Fitting a minibinder to a carboxymuconolactone decarboxylase family protein

The surface this binder covers is built mostly from helices, with a few loops between them, and it mixes aromatic and small nonpolar side chains with several arginines and acidic residues. It belongs to a carboxymuconolactone decarboxylase family protein from Actinomycetes. The binder has 64 residues, arranged as two helices and a C-terminal tail.

Target sequence: MRLPDLRPEDLDPDQRVLYDDIVGGPRSTGPQHFALTTADGALTGPFGVMVHGPALGRPLQELGSAVRYATGLTDRVREIAILAVAAATGSVFEQHAHERVGRAVGLTDVELVALAEGRFTTDDAVEASAYALCRRLLDDRSRLTGEEYADLAGVLGTTTITELVVLVGYYRTLAQLLDVFDVDVPD

Starting binder: MSRRERRRQRLFAELRALQRRYYRLYMRLKARGLESSPEGRYAKARMQQAAREASEVVGNVYFV

Backbone model:
Amino acid sequence: MRLPDLRPEDLDPDQRVLYDDIVGGPRSTGPQHFALTTADGALTGPFGVMVHGPALGRPLQELGSAVRYATGLTDRVREIAILAVAAATGSVFEQHAHERVGRAVGLTDVELVALAEGRFTTDDAVEASAYALCRRLLDDRSRLTGEEYADLAGVLGTTTITELVVLVGYYRTLAQLLDVFDVDVPD
Amino acid sequence: MSRRERRRQRLFAELRALQRRYYRLYMRLKARGLESSPEGRYAKARMQQAAREASEVVGNVYFV
């Protein structure tokens, strides 16, 4: 990683507030295989990046928590969307972490392979529309046509569309941070 | 899909639902300045416990 590890004893007060929010928040893990923190207590992954710049890191961490814990998205739709971003951005970190979560929420190995290759096929209209929106956001900068929007809104509703747009932006931002700072993929 | 894997998926879904429930409660209390109240501390503790259990189900990945 291109950033120095920040151990808890080395944090300034603003960094410490963010550190404590992340460690004490909904992302806390048990003492086993993957650690949110290193053996020295430094934050790993994108959270290590966020703590280096706490003024933006704090709202960014809060946005990620809201995306994961306060949206109306089903767990499958959320992971389909995240894995669509991982495939489109080439983020090995996001793919590695979210394939495990995807499997736990019922994505099959066939579906996970398809998502990694930039495809997804489903009989669920909500999942299909969510994936189509994510692909449109990731592949194309042109405006949605009125017909495209009406079809998506008819299936998803405006709240779900808003949540998916924000989700895609958040995970694209994480992918760029992970790439710029060459963040290590967890074991 | 095996029976064992379906049971694992149901457990994970239940833990995620608990995690979301207590996250939402904690955030409502925090917005009112009540994060340090007995209710705020309880919501935080339950959220953290559900997160630890959910992580164990998926091999201790943290949720990005």
């Amino acid at each position: 990683m291109r950033l120095p590890d920040l151990r808890p004893e080395d944090l300034d007060p603003d960094q410490r507030v963010l550190y404590d929010d992340i460690v004490g928040g909904p992302r806390s893990t048990g003492p086993q295989h993957f650690a949110l923190t290193t053996a020295d207590g430094a934050l790993t992954g994108p959270f290590g990046v966020m703590v280096h710049g706490p003024a933006l890191g704090r709202p960014l961490q809060e946005l990620g928590s809201a995306v994961r814990y306060a949206t109306g998205l089903t767990d499958r739709v959320r992971e389909i969307a995240i894995l669509a971003v991982a495939a489109a951005t080439g983020s090995v970190f996001e793919q590695h972490a979210h394939e495990r979560v995807g499997r736990a929420v019922g994505l099959t190995d066939v579906e996970l392979v398809a998502l990694a290759e930039g495809r997804f096929t489903t009989d669920d209209a909500v999942e299909a529309s969510a994936y189509a929106l994510c692909r449109r956001l990731l592949d194309d900068r042109s405006r949605l046509t009125g017909e495209e929007y009406a079809d998506l809104a008819g299936v998803l509703g405006t709240t779900t569309i808003t949540e998916l747009v924000v989700l895609v932006g958040y995970y694209r931002t994480l992918a760029q941070l992970l790439d710029v700072f060459d963040v290590d993929v967890p074991d | 899909m095996s029976r064992r894997e379906r049971r694992r998926q149901r457990l994970f879904a239940e833990l995620r639902a608990l995690q979301r429930r207590y996250y939402r409660l904690y955030m409502r209390l925090k917005a009112r300045g009540l994060e340090s109240s007995p209710e705020g501390r309880y919501a935080k503790a339950r959220m953290q416990q559900a997160a630890r259990e959910a992580s164990e189900v998926v091999g201790n990945v943290y949720f990005v």

Structures and binding changes alike come from a computer model's assessment of each variant, not from measurement. The model cannot place the starting binder reliably, so at first there are no contacts to reason from. Each design is made from the best design so far and compared with it.

1. In the Q9→M/S55→Q/V61→E/F63→W design, predicted recognition of the target is poorer. The swaps span both helices and the tail, but neither version docks convincingly, so contacts cannot explain the drop. The starting sequence stays.

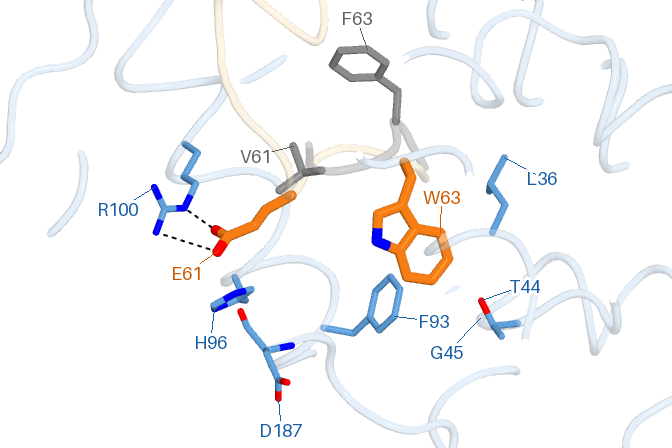
F63→W and V61→E near target L36, F93, H96 and R100, with old side chains gray, new ones orange and target residues blue. Each close-up shows one of several predicted models, with close polar atoms joined by dashes; some don't hold up in repeat predictions, and the text doesn't count them.

2. R24→N/Y62→T is classed as about neutral for predicted affinity. Helix 1 loses a charge and the tail an aromatic ring, while the placement remains uncertain. Neither swap is kept.

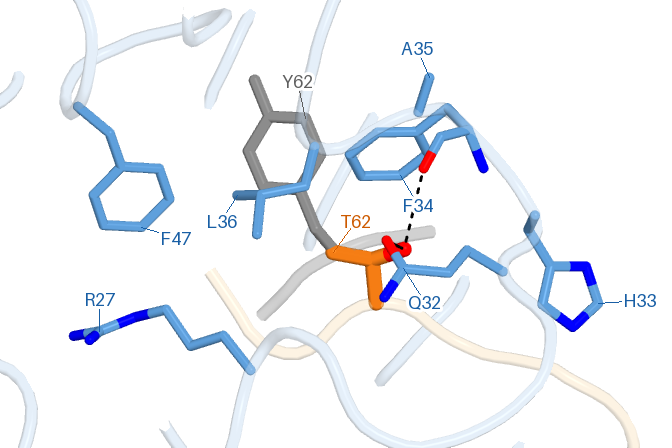
Y62→T with target H33, F34, L36 and F47.

3. Carrying Q19→P, the binder is expected to attach less firmly. There are still no dependable contacts, but proline lacks a backbone NH and may disrupt helix 1. Q19 stays.

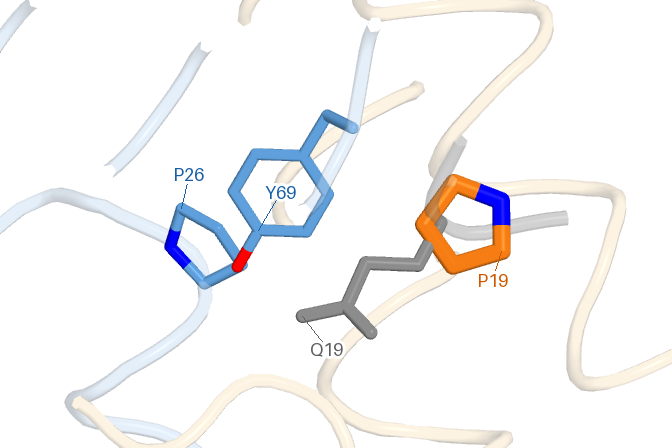
Q19→P beside target P26 and Y69.

4. The V58→Q design is predicted to bind less avidly than the best design so far. It puts a polar amide in place of a nonpolar side chain late in helix 2. Without a trustworthy complex the cause is unclear, and the swap is dropped.

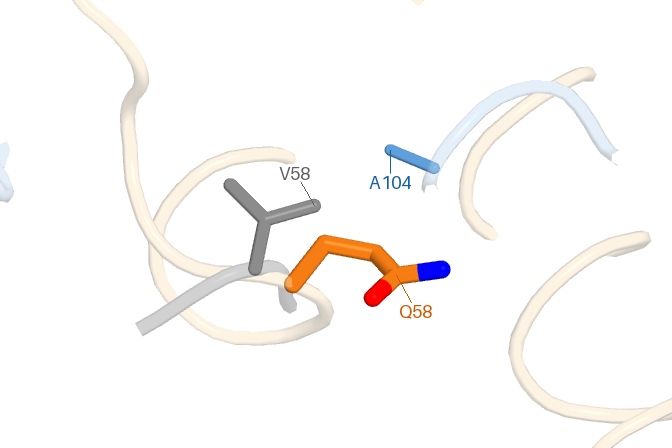
V58→Q near target A104, with the old binder laid onto the new pose.

5. N60→G, in the tail, favors binding in the model. The binder now has a credible placement, with the backbone of G60 hydrogen-bonded to that of target H33. Glycine's small size and conformational freedom may let the two chains meet. This becomes the best design so far.

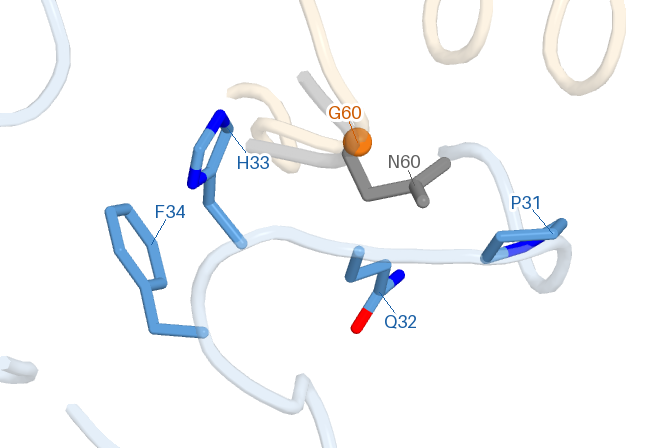
N60→G with target P31, Q32, H33 and F34.

6. With R16→S, modelled recognition is better. In helix 1, R16 lay against target Y69, hydrogen-bonded to the R68 backbone and formed a salt bridge with D75, but it also sat close to the positive charges of target R68 and R78. Serine only grazes D75, while binder Q9 gains contact with target A104. Relief from repulsion plausibly outweighs the lost bonds, so judge a salt bridge together with its neighbors. S16 is carried forward.

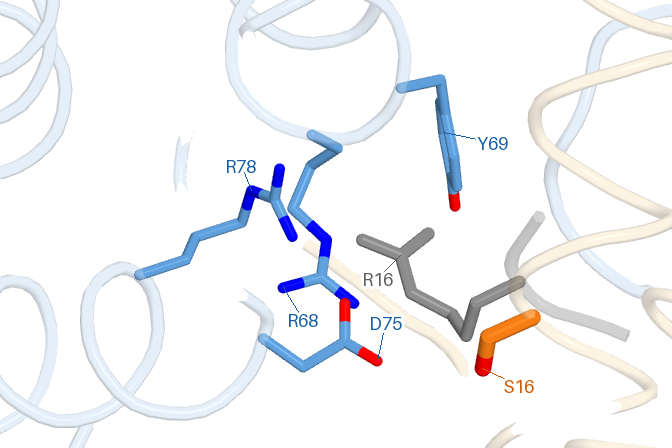
R16→S among target R68, Y69, D75 and R78.

7. Q19→T/Y62→F comes out as affinity-enhancing in the prediction. In helix 1, T19 still rests on target Y69 but gives up glutamine's hydrogen bonds to that residue and the P26 backbone. In the tail, F62 loses tyrosine's bond to target T44 and keeps the contacts with F34, A35, L36 and F47. Binder A51 also meets target P26. Nonpolar fit may matter more here than those bonds, though neither swap can be credited alone. Both are kept.

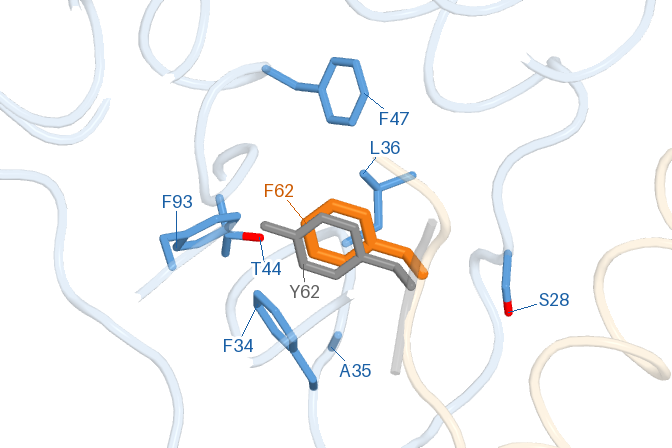
Y62→F with target F34, A35, L36, T44 and F47.

8. Carrying Q9→R/V58→G/G60→D/F62→L, the binder is predicted to attach far less firmly. All four original residues engaged the target: Q9 at R103 and A104, V58 at R100, G60 along the H33 and F34 backbone, and F62 around L36 and F47. The model can no longer place the binder with confidence. The blame cannot be divided, and the set is discarded.

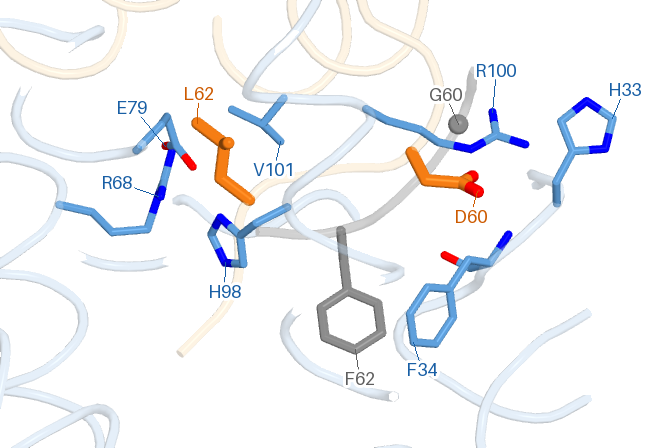
F62→L and G60→D near target H33, F34, R68 and R100, with the variant laid onto the earlier design's pose.

9. The E14→L/V58→G/V61→F design is expected to bind far less avidly. Position 14 makes no lasting contact either way. F61 keeps valine's contact with target R100 and adds H33, but G58 loses the backbone hydrogen bond to R100. New contacts appear at binder R24, K30 and S55, while Q9, F12 and F62 lose their packing with target A104, V101 and F34, respectively. Glycine may loosen the end of helix 2, although it is not tested alone. Nothing is kept.

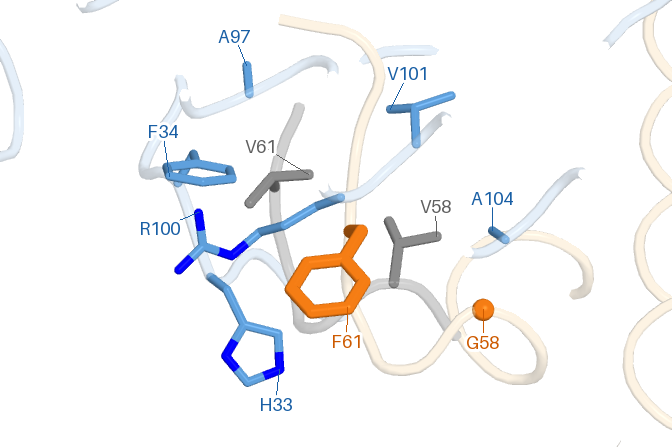
V61→F and V58→G with target H33, F34, R100 and V101.

10. S16→A/R20→V/R24→D/F63→W strongly disfavors predicted binding. Previously, S16 skimmed target D75, R20 paired with D75 and lay on Y69, R24 bonded to the Y69 and T71 backbone, and F63 touched R68 and V101. No reliable docking survives. Removing two helix 1 arginines that held the target could be responsible, as could the bulkier tail ring. All four swaps are dropped.

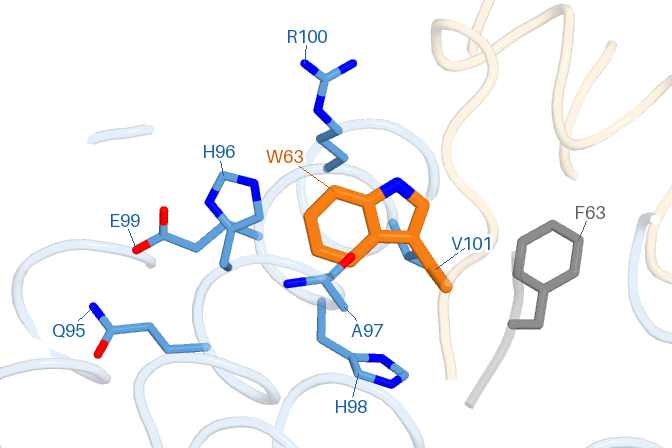
F63→W near target A97, H98, R100 and V101, with the variant laid onto the earlier design's pose.

11. In the E5→Q/R52→P design, computed recognition is far poorer. Position 5 brushes target R103 before and after, whereas P52 loses arginine's faint contact with S28 and G30. The binder shifts, gaining backbone hydrogen bonds through its tail but pulling K44 and M47 off target G24, G25 and P26. Proline distorting helix 2 is the likelier cause, and neither swap is retained.

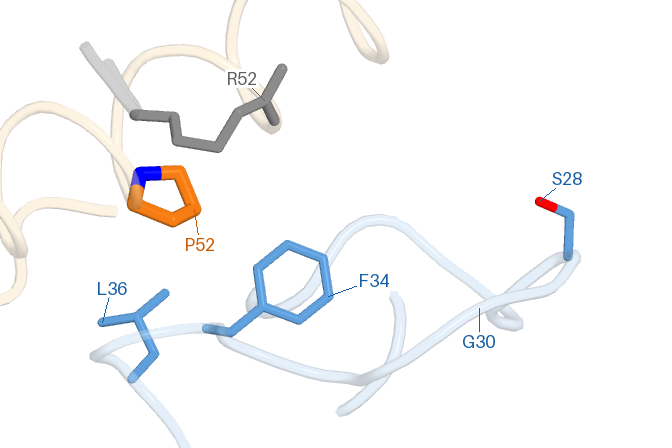
R52→P with target S28, G30, F34 and L36.

12. R8→Q/Q9→R/Y23→F/E56→P is classed by the model as sharply affinity-reducing. R8 was peripheral and E56 had no regular partner, but Q9 held target R103 and A104, and Y23 covered S65, A66, Y69 and A70. The placement now becomes uncertain. Another helical proline and an arginine brought near target R103 are both suspects, so this says little about Y23→F itself. The set is rejected.

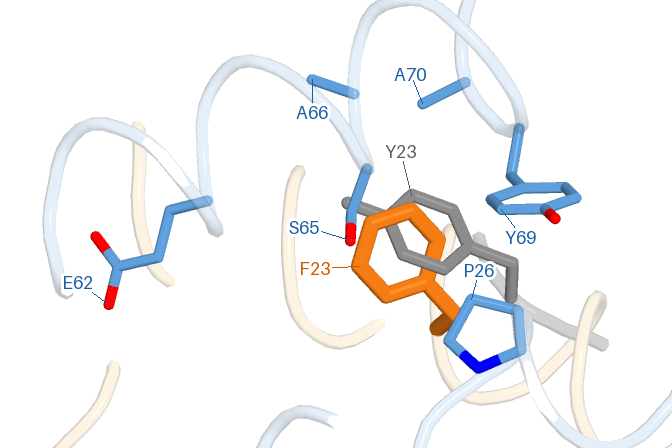
Y23→F with target S65, A66, Y69 and A70.

13. Carrying R52→F/S55→D/V61→A/V64→L, the binder is expected to attach more firmly. In helix 2, F52 trades glancing contacts for packing against target F34, and D55 loses serine's light touch on S28. In the tail, position 61 moves from target R100 to A97, and L64 makes a backbone hydrogen bond to R68 where valine had only scattered, faint contacts. The binder also shifts: its K44 and Q48 engage target D21, while K44 leaves G24 and binder R24 loses its bonds to the target backbone. The gain belongs to the whole set, which is carried forward.

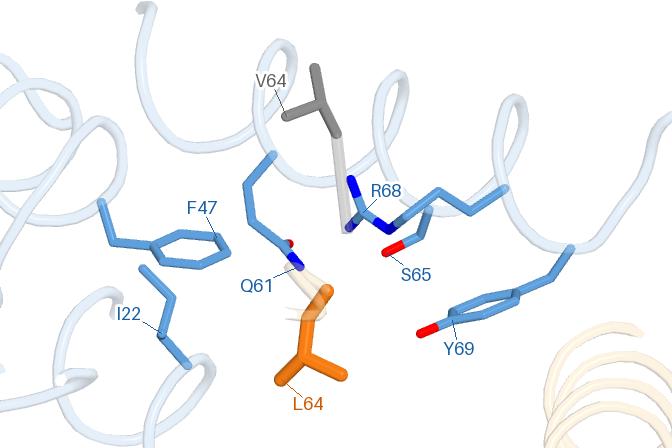
V64→L near target F47, S65, R68 and Y69, with the old binder laid onto the new pose.

14. The E14→R/V57→I/F63→H design is predicted to bind more avidly than the best design so far. Helical positions 14 and 57 have no persistent target contact in either version. H63 keeps phenylalanine's contact with target F47 and its backbone bond to R68, but exchanges P46 and F93 for L36. As the binder moves again, its Y23 gains target A66 and L64 loses the bond to R68. These trades do not clearly explain the improvement. All three swaps are kept.

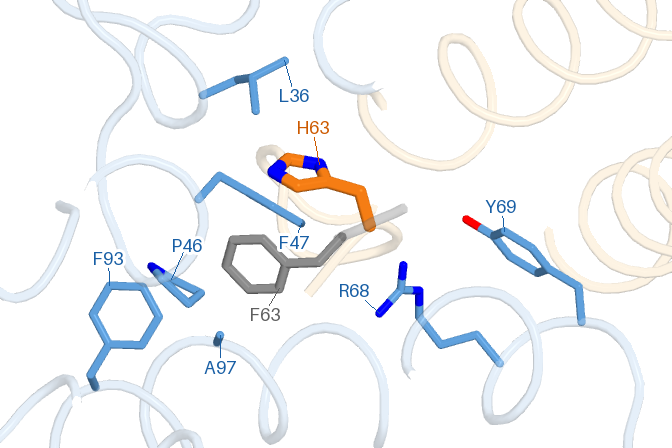
F63→H with target L36, P46, F47, R68 and F93.

15. R20→K/K30→L/E56→L disfavors binding in the model. K20 preserves arginine's contacts with target Y69 and D75, and L56 merely brushes Q32, but L30 cannot maintain lysine's salt bridge to E62. Elsewhere, binder S16, A61 and L64 gain contacts while Y23 and H63 lose some. The missing salt bridge is a reasonable explanation, though not an isolated one. The swaps are dropped.

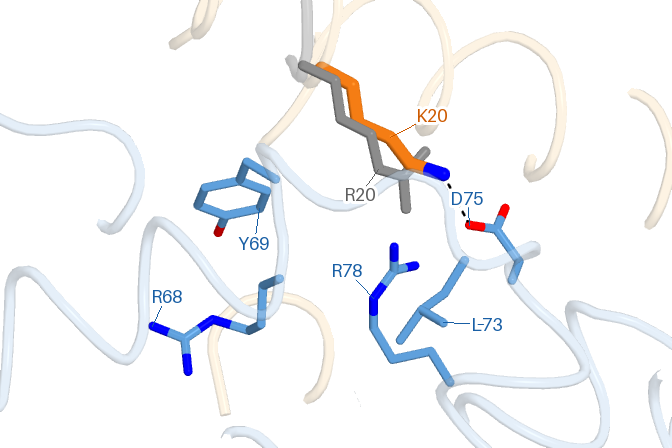
R20→K with target R68, Y69, D75 and R78.

16. With L29→Y, predicted recognition is essentially intact. Neither side chain at this helix 1 position consistently reaches the target, which fits the lack of effect. L29 stays.

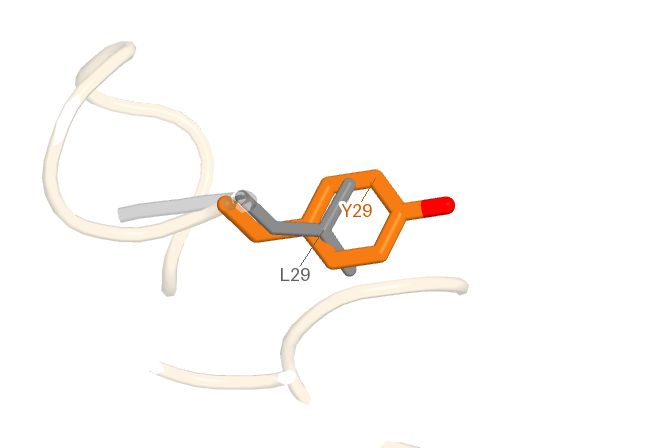
L29→Y, with no target residue close enough to be drawn.

17. F62→V is computed to be affinity-reducing. By this stage the F62 ring lies against target Y69, and valine replaces that packing with a backbone hydrogen bond to R68. Binder Q48 regains its bond to target D21, but Y23, F52 and A61 lose contact with A66, R27 and A97, respectively. This single swap suggests that the large ring helps seat the wider interface in this pose, a role that design 2 could not reveal without a settled complex. F62 stays.

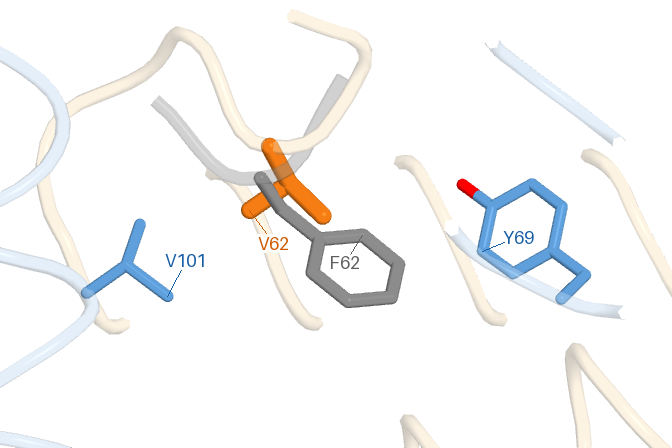
F62→V with target Y69 and V101.

18. Carrying F12→W/Y23→Q/A61→E/H63→N, the binder is predicted to attach far less firmly. Each swap alters a packing residue: F12 on target V101, A104 and V105, Y23 around A66 and Y69, A61 on A97, and H63 on L36 and F47. No convincing complex remains. Extra bulk at 12, lost rings at 23 and 63, and a charge at 61 could all contribute. None is kept.

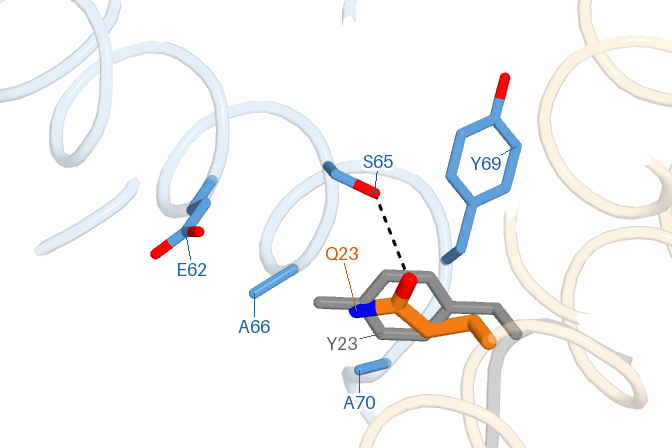
Y23→Q with target E62, S65, A66, Y69 and A70.

The best design overall is design 14, whose predicted binding is far better than that of the start and whose interface is modelled with confidence. It carries E14→R/R16→S/Q19→T/R52→F/S55→D/V57→I/N60→G/V61→A/Y62→F/F63→H/V64→L.

Final binder: MSRRERRRQRLFARLSALTRRYYRLYMRLKARGLESSPEGRYAKARMQQAAFEADEIVGGAFHL

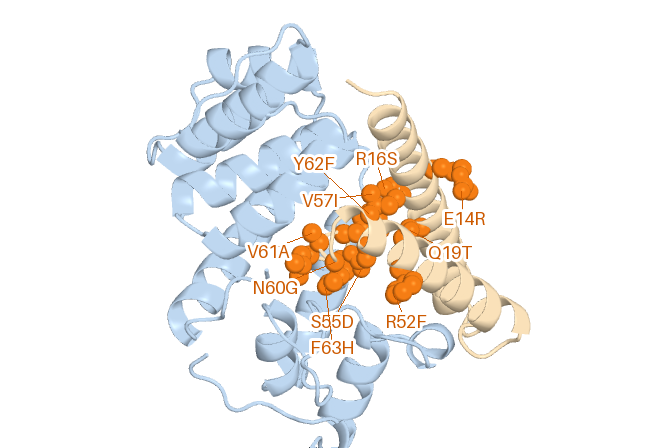
The whole final complex, with the target pale blue, the binder pale orange and side chains that differ from the start as orange spheres.

So what does this target want? The predictions favor a binder that surrounds target Y69, here with T19, R20 and the rings of Y23 and F62. The ring at 62 has the most direct support, since the other three were changed in the docked binder only in combination. A second patch, spanning target R100 to V105, takes aromatic F12, nonpolar V58 and the hydrogen-bonding Q9. In the tail, the predictions favor glycine at 60, a small residue at 61 against target A97, histidine at 63 against L36 and F47, and leucine at 64 among P46, F47 and F93, with a backbone bond to Y171. Binder F52 adds a ring against target R27.

The favored design also matches charges locally: binder R20, K30 and K44 pair with target D75, E62 and D21, respectively, while position 16, close to target R68 and R78, does better small and uncharged. The predictions argue against proline in either helix and against shrinking F62. More tentatively, because these swaps only came in groups, they also argue against glycine at 58, arginine at 9 and removing the positive charges at 20 and 30.